The target is a bacterial four-helix bundle protein: MEKLVKTHKDLRIWKSAINMVEEIYKLTYQIPKHEVYELTSQIGRIAVLIPSNIAEGAARNSKKEFLQFLYVALGSLAELETQLIIAHRLHYISSFPDEIIEDVRKPLVGLIKALKRKENE

The starting design is a 93-residue minibinder: NKKEEKKKKRAAILIALELGAAILVEIIELGVKDDDLTFDDLKKKAKKKLKKKPKKIKKISKLLGGKLTEDEIIEKIVDDAIDKFKKIKKEVD

Folding the sequences together gives this model.
């Protein structure tokens, strides 16, 4: 068997998560400056955790460990949604970025489901 | 005074969000590693972990003018995190 090494950079979901982080950072420029060390900082931190956990999981040799990191990424996405809902309700951002979030959520859920099926077989 | 009170409430919410994100990660790690843990087990473990970080819980209580006890604050943070993990498990099952 030749090359079986896969990196997180080969994963479409990691690329989508990176794109999401970039879009979320752009979105936070709408947030008032007095939130820079508060809500803005928290949104940025949780957003970065999503591709970070995907990448860390992909670097592991264990499907079980990969799943654990993917679950954490999905949980981090749920937290990002909460913080963006708050920002939207406070009128800090003009619209909730549904499409950007779903472009990450759907493939992430699909990958977790696929890995769980292989584990059970 | 209303402006200052609103600022304190916002600060309390931000600390709670930080703790909520951290505790959700811990709940997920525990629940994924050990299938035998029930959600009640995870809730108990999460509450225990938050009680070991009294500074931030006390600060939330103080910012809210004591309207919520430390235990009530912990319960709300943990319940929200457990609900999120339940939704995640349902979505991937």
């Amino acid at each position: 068997m030749e090359k079986l090494v896969k990196t997180h950079k080969d994963l479409r979901i990691w690329k989508s998560a990176i794109n999401m982080v970039e879009e979320i950072y752009k979105l936070t420029y709408q947030i008032p400056k007095h939130e820079v060390y508060e809500l803005t900082s928290q949104i940025g931190r949780i957003a970065v955790l999503i591709p970070s956990n995907i990448a860390e999981g992909a670097a592991r040799n264990s499907k079980k460990e990969f799943l654990q990191f993917l679950y954490v990424a999905l949980g981090s996405l749920a937290e990002l949604e909460t913080q963006l809902i708050i920002a939207h309700r406070l009128h800090y951002i003009s619209s909730f970025p549904d499409e950007i979030i779903e472009d990450v959520r759907k493939p992430l859920v699909g990958l977790i489901k696929a890995l769980k099926r292989k584990e059970n077989e | 005074n209303k402006k200052e009170e609103k600022k304190k409430k916002r600060a309390a919410i931000l600390i709670a969000l930080e703790l909520g994100a951290a505790i959700l990660v811990e709940i997920i790690e525990l629940g994924v590693k050990d299938d035998d843990l029930t959600f009640d087990d995870l809730k108990k473990k999460a509450k225990k972990k938050l009680k070991k970080k009294p500074k931030k819980i006390k600060k939330i209580s103080k910012l809210l003018g004591g309207k919520l006890t430390e235990d009530e604050i912990i319960e709300k943070i943990v319940d929200d995190a457990i609900d999120k993990f339940k939704k995640i498990k349902k979505e991937v099952d």

The site is largely helical. It mixes greasy patches, around target Leu39 and Ile86 and around Tyr71, Val72 and Leu74, with polar residues such as Gln42 and Glu79. The binder meets it with helices 1 and 4. Every structure and binding effect described here is computed, not measured.

## Step 1: Ile88Val and Val92Ile

Both edits fall in binder helix 4, where Ile88 rests on target Tyr71 and Leu74, and Val92 on Tyr71, Val109 and Ile112. With the pair, predicted affinity drops sharply, and no reliable pose emerges. Moving a methyl group between these positions may spoil a close fit around Tyr71. The starting design remains the incumbent, the best so far.

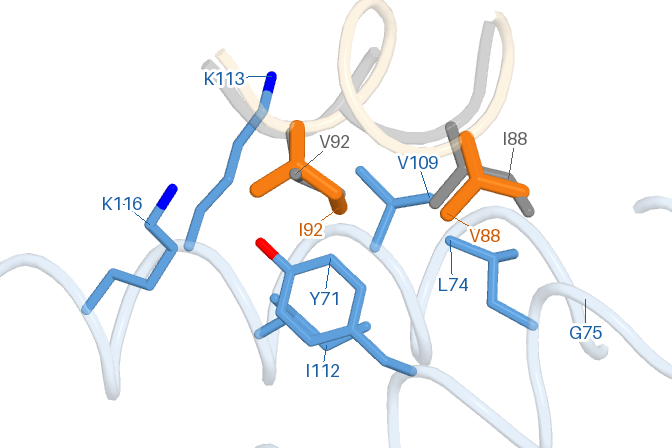
Ile88Val and Val92Ile near target Tyr71, Leu74 and Ile112, with old side chains gray, new ones orange and target residues blue. The close-ups each come from a single predicted structure, whose polar contacts are dashed; the text counts only contacts that most of the models share.

## Step 2: Leu24Met and Phe85Pro

Binder Leu24 lies against target Gly75 and Glu79, while Phe85 only grazes Tyr71. The model says these edits greatly weaken the interface, and it cannot place the binder with confidence. Proline tends to break helices, making it the likelier culprit, though methionine is not tested alone.

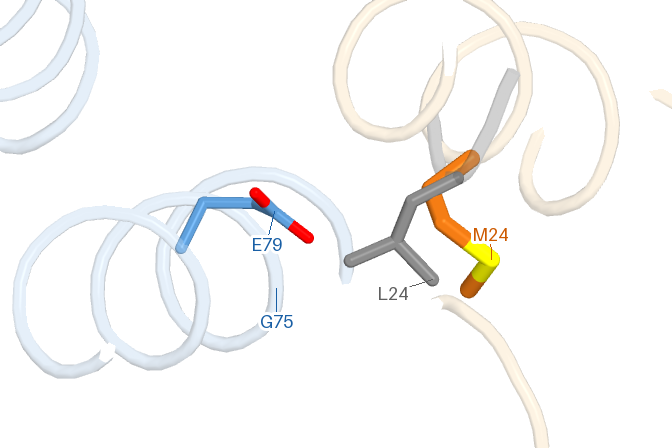
Leu24Met beside target Gly75 and Glu79, with the variant overlaid on the earlier pose.

## Step 3: Glu18Gln and Ile88Thr

Binder Glu18 brushes target Gln42 and Arg45, and Ile88 sits on Tyr71 and Leu74. The variant's predicted binding trails the incumbent's by far, with no dependable pose. Threonine brings a hydroxyl to a greasy patch and glutamine removes a negative charge near Arg45. Either could be costly.

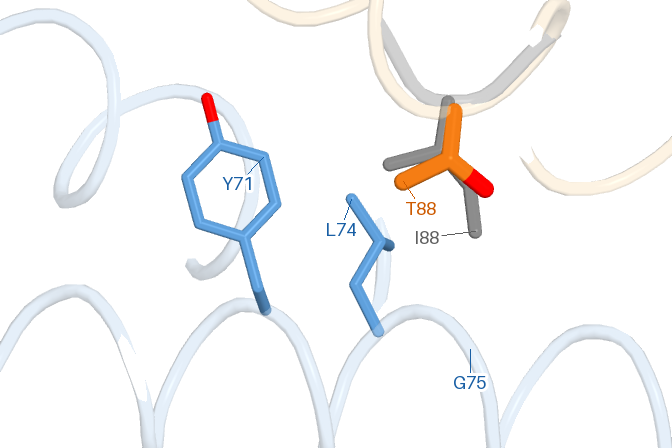
Ile88Thr with target Tyr71, Leu74 and Gly75.

## Step 4: Leu14Ile and Glu18Leu

In helix 1, Leu14 contacts target Glu38 and Leu39, and its backbone hydrogen-bonds to Gln42. Glu18 lies a turn along. As a result of the two edits, predicted affinity falls steeply and the pose becomes uncertain. Isoleucine preserves the character of position 14, so a greasy leucine facing target Gln42 and Arg45 seems the greater mismatch.

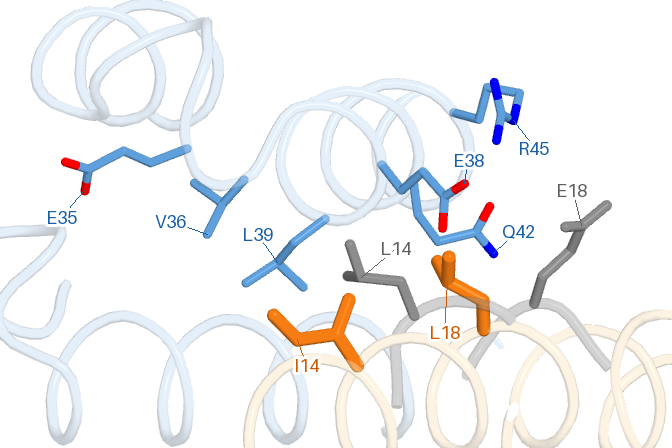
Leu14Ile and Glu18Leu near target Glu38, Leu39, Gln42 and Arg45.

## Step 5: Glu18Gln and Glu91Lys

These edits replace two binder acids, Glu18 near target Arg45 and Glu91 against Val109. The model finds a much weaker interface and no convincing pose. The added positive charge may sit poorly near target Arg105, but position 18 could matter as much.

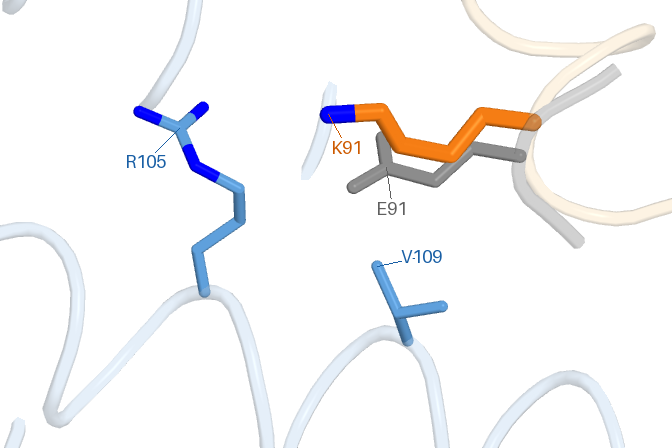
Glu91Lys beside target Arg105 and Val109.

## Step 6: Ile88Met and Asp93Gln

Binder Ile88 covers target Tyr71 and Leu74, and the terminal Asp93 forms a salt bridge with Lys116. Modelled binding falls far short of the incumbent's, without a trustworthy pose. Flexible methionine may fill the patch less snugly than isoleucine, although the removal of the acid confounds that reading.

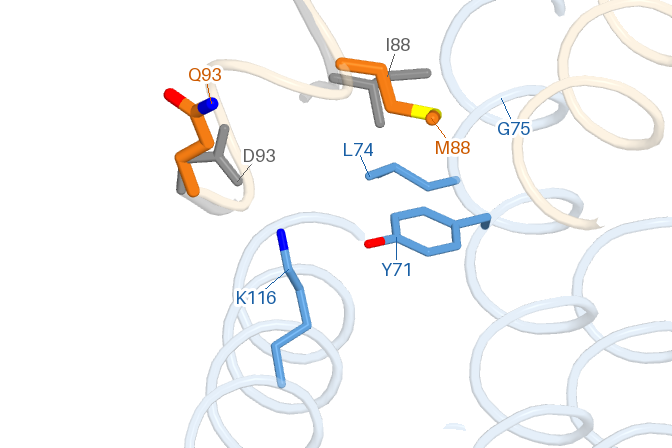
Ile88Met and Asp93Gln with target Tyr71, Leu74 and Lys116.

## Step 7: Leu17His and Ile28Val

Binder Leu17 leans on target Ile86, and Ile28 on Tyr71 and Val72. After these edits, expected affinity is far lower and the binder has no settled placement. One position turns polar and the other shrinks, so both may give up hydrophobic packing.

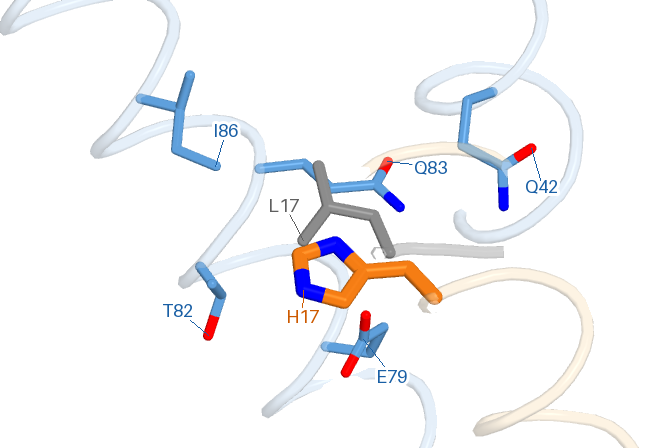
Leu17His among target Gln42, Gln83 and Ile86.

## Step 8: Leu17Trp and Lys84Arg

Binder Leu17 touches target Ile86, while Lys84 forms a salt bridge with Glu79 and a hydrogen bond with Thr82. The model says the pair badly weakens the interface and offers no firm pose. Tryptophan may be too bulky, or arginine's broad tip may not fit where lysine's does.

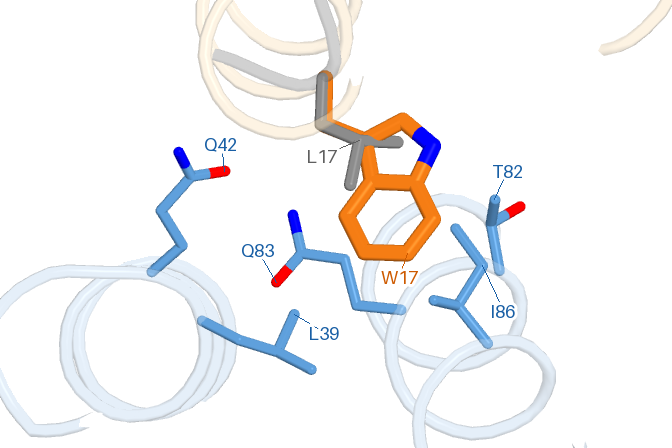
Leu17Trp near target Leu39, Gln83 and Ile86, with the variant superimposed on the earlier pose.

## Step 9: Ile88Thr and Glu91Asp

Binder Ile88 meets target Tyr71 and Leu74, and Glu91 meets Val109. Predicted binding lags far behind the incumbent's, again with an unreliable pose. Valine, methionine and threonine at 88 have now all accompanied large losses. That suggests isoleucine's size and shape matter, though each came with a second edit.

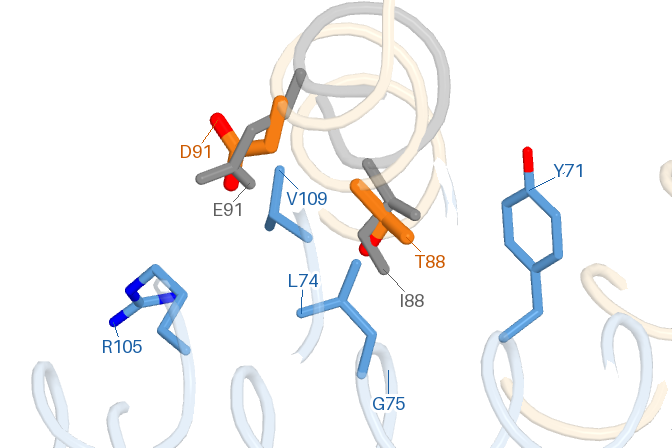
Ile88Thr and Glu91Asp near target Tyr71, Leu74, Arg105 and Val109.

## Step 10: Arg10Tyr and Asp93Ser

Both old residues make salt bridges, binder Arg10 with target Glu35 and Asp93 with Lys116. With these edits, predicted affinity increases, and the variant becomes the incumbent.

Tyr10 settles against target Leu90 and Tyr92, while Ser93 only skims Lys113 and Lys116. Exposed salt bridges often contribute little because water competes for the charges, so the new hydrophobic contact plausibly outweighs them. Neither edit is isolated, however.

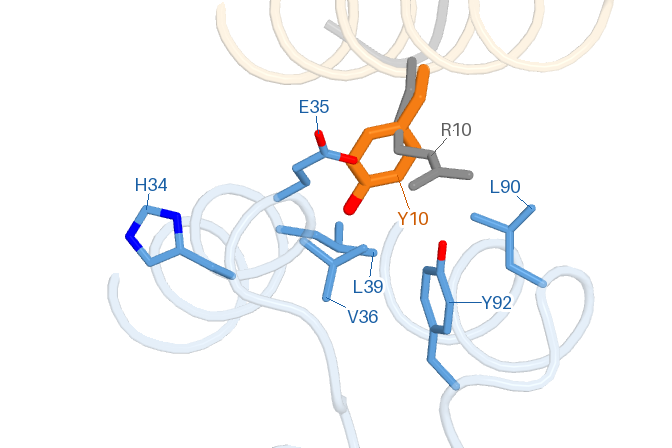
Arg10Tyr with target Glu35, Leu90 and Tyr92.

## Step 11: Glu18Asp and Gly20Ser

Binder Glu18 makes only glancing contact with target Gln42, as does Gly20 with Glu79. The model says these edits leave the interface about as strong as before, so neither is kept.

Asp18 now lies against target Gln42 and forms a salt bridge with Arg45, and Ser20 hydrogen-bonds to Glu79. Those contacts do not explain the flat result. Perhaps the cost of shedding water offsets them.

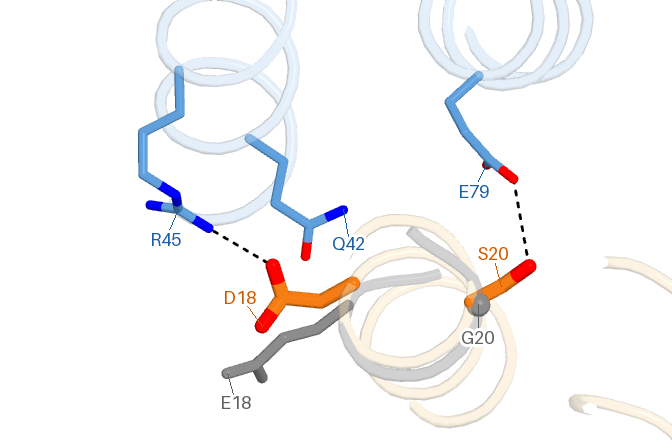
Glu18Asp and Gly20Ser facing target Gln42, Arg45 and Glu79.

## Step 12: Glu91Leu and Val92Trp

Binder Glu91 touches target Val109. Val92 nestles among Tyr71, Val109 and Ile112, its backbone hydrogen-bonded to Lys116. Computed binding is far below the incumbent's, and no credible pose appears. Tryptophan may overfill a spot that suits valine, as isoleucine may have done, though Leu91 could share the blame.

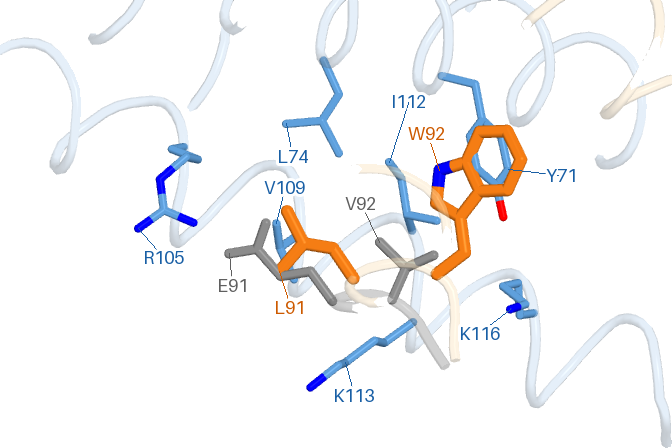
Glu91Leu and Val92Trp near target Tyr71, Val109 and Ile112, with the variant placed on the earlier pose.

## Step 13: Leu14Ile and Glu18Asp

Binder Leu14 rests on target Glu38 and Leu39, and Glu18 just reaches Gln42. As a result of this pairing, predicted affinity rises, and both edits join the incumbent.

Ile14 keeps target Leu39 and the backbone bond to Gln42 but loses Glu38. Asp18 again engages Gln42 and Arg45. Since Asp18 brought no gain alongside Ser20, the benefit may need Ile14, or Ser20 may have masked it. The result also points toward Leu18 as the trouble in step 4.

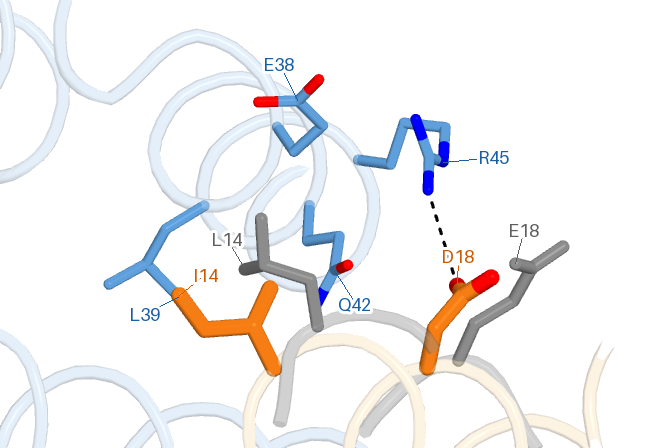
Leu14Ile and Glu18Asp with target Glu38, Leu39, Gln42 and Arg45.

## Step 14: Tyr10Ile and Val25Leu

In the incumbent, binder Tyr10 contacts target Leu90, and Val25 contacts Val72. The model says these edits strengthen the interface, and both are carried forward.

Ile10 holds on to target Leu90, so an aromatic ring appears unnecessary. Leu25 reaches Gly75, where the absence of a side chain leaves room, and leucine also favors helices more than valine does. Binder Ile14 picks up target Val36 and Glu38, so the gain may be spread along helix 1.

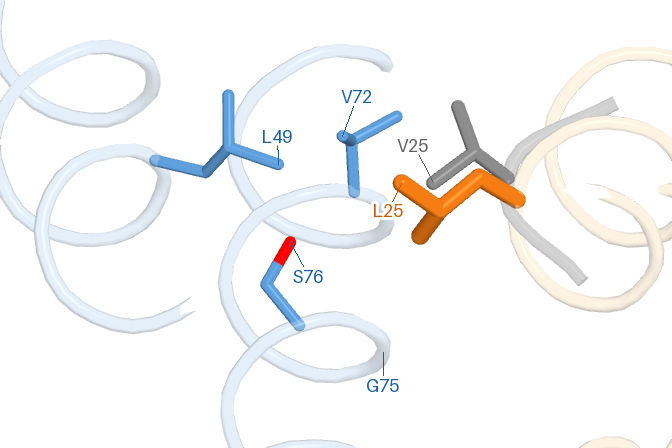
Val25Leu among target Leu49, Val72, Gly75 and Ser76.

## Step 15: Lys84Tyr and Ser93Asp

Binder Lys84 pairs with target Glu79 and hydrogen-bonds to Thr82, while Ser93 hardly meets Lys113 and Lys116. Predicted binding trails the incumbent's by a wide margin, with no secure pose. The starting design accommodated Asp93, so suspicion falls on tyrosine, which cannot reproduce lysine's charge or slender shape.

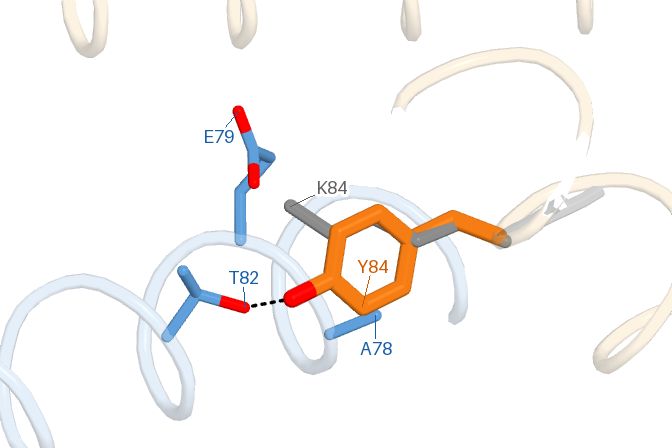
Lys84Tyr beside target Ala78, Glu79 and Thr82.

## Step 16: Leu24Asn and Lys33Asn

Binder Leu24 covers target Gly75 and Glu79, and Lys33 lightly touches Gln68. With the two asparagines, predicted affinity decreases, and the incumbent stays.

Asn24 hydrogen-bonds to target Glu79 and Asn33 to Gln68. But position 24 no longer covers Gly75, and binder Ile28 loses Val72. The new bonds probably fail to repay the lost packing.

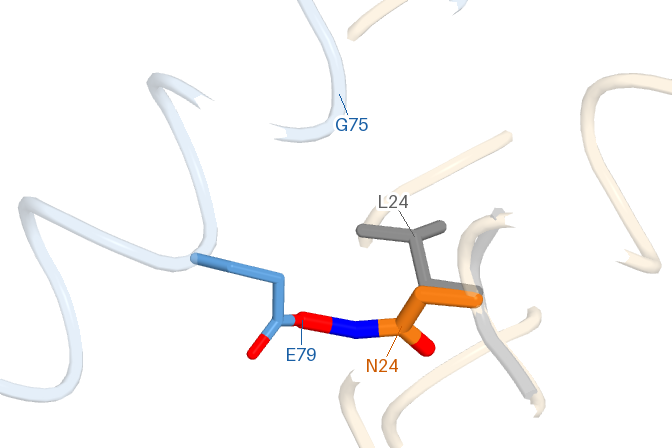
Leu24Asn with target Gly75 and Glu79.

## What this target wants

The best design comes from step 14 and is predicted to bind far better than the start, with a confidently modelled interface. It carries Arg10Ile, Leu14Ile, Glu18Asp, Val25Leu and Asp93Ser.

Its sequence is: NKKEEKKKKIAAIIIALDLGAAILLEIIELGVKDDDLTFDDLKKKAKKKLKKKPKKIKKISKLLGGKLTEDEIIEKIVDDAIDKFKKIKKEVS

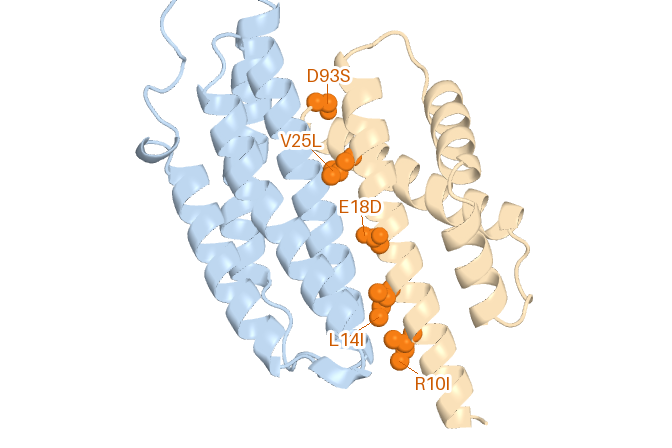
The final complex, with the target pale blue, the binder pale orange and side chains that differ from the start as orange spheres.

The predictions favor a long aliphatic stripe on binder helix 1. Ile10, Ile13, Ile14 and Leu17 cover target Leu90, Ile86 and Leu39. Further along, Ala21, Leu24, Leu25, Ile28 and Val32 span Glu79, Gly75, Val72 and Tyr71. On helix 4, the model prefers Ile88 and Val92 unchanged around target Tyr71.

The favored charges are binder Lys84, facing target Glu79 and Thr82, and an acid at 18, with aspartate reaching Arg45. Glu91 also looks worth keeping, while the starting salt bridges at 10 and 93 appear dispensable.

Because edits came in pairs, the cautions are inferences. The predictions argue against proline within helix 4, large aromatics at 17, 84 or 92, and polar replacements at 17, 24 or 88, even where a new hydrogen bond is on offer.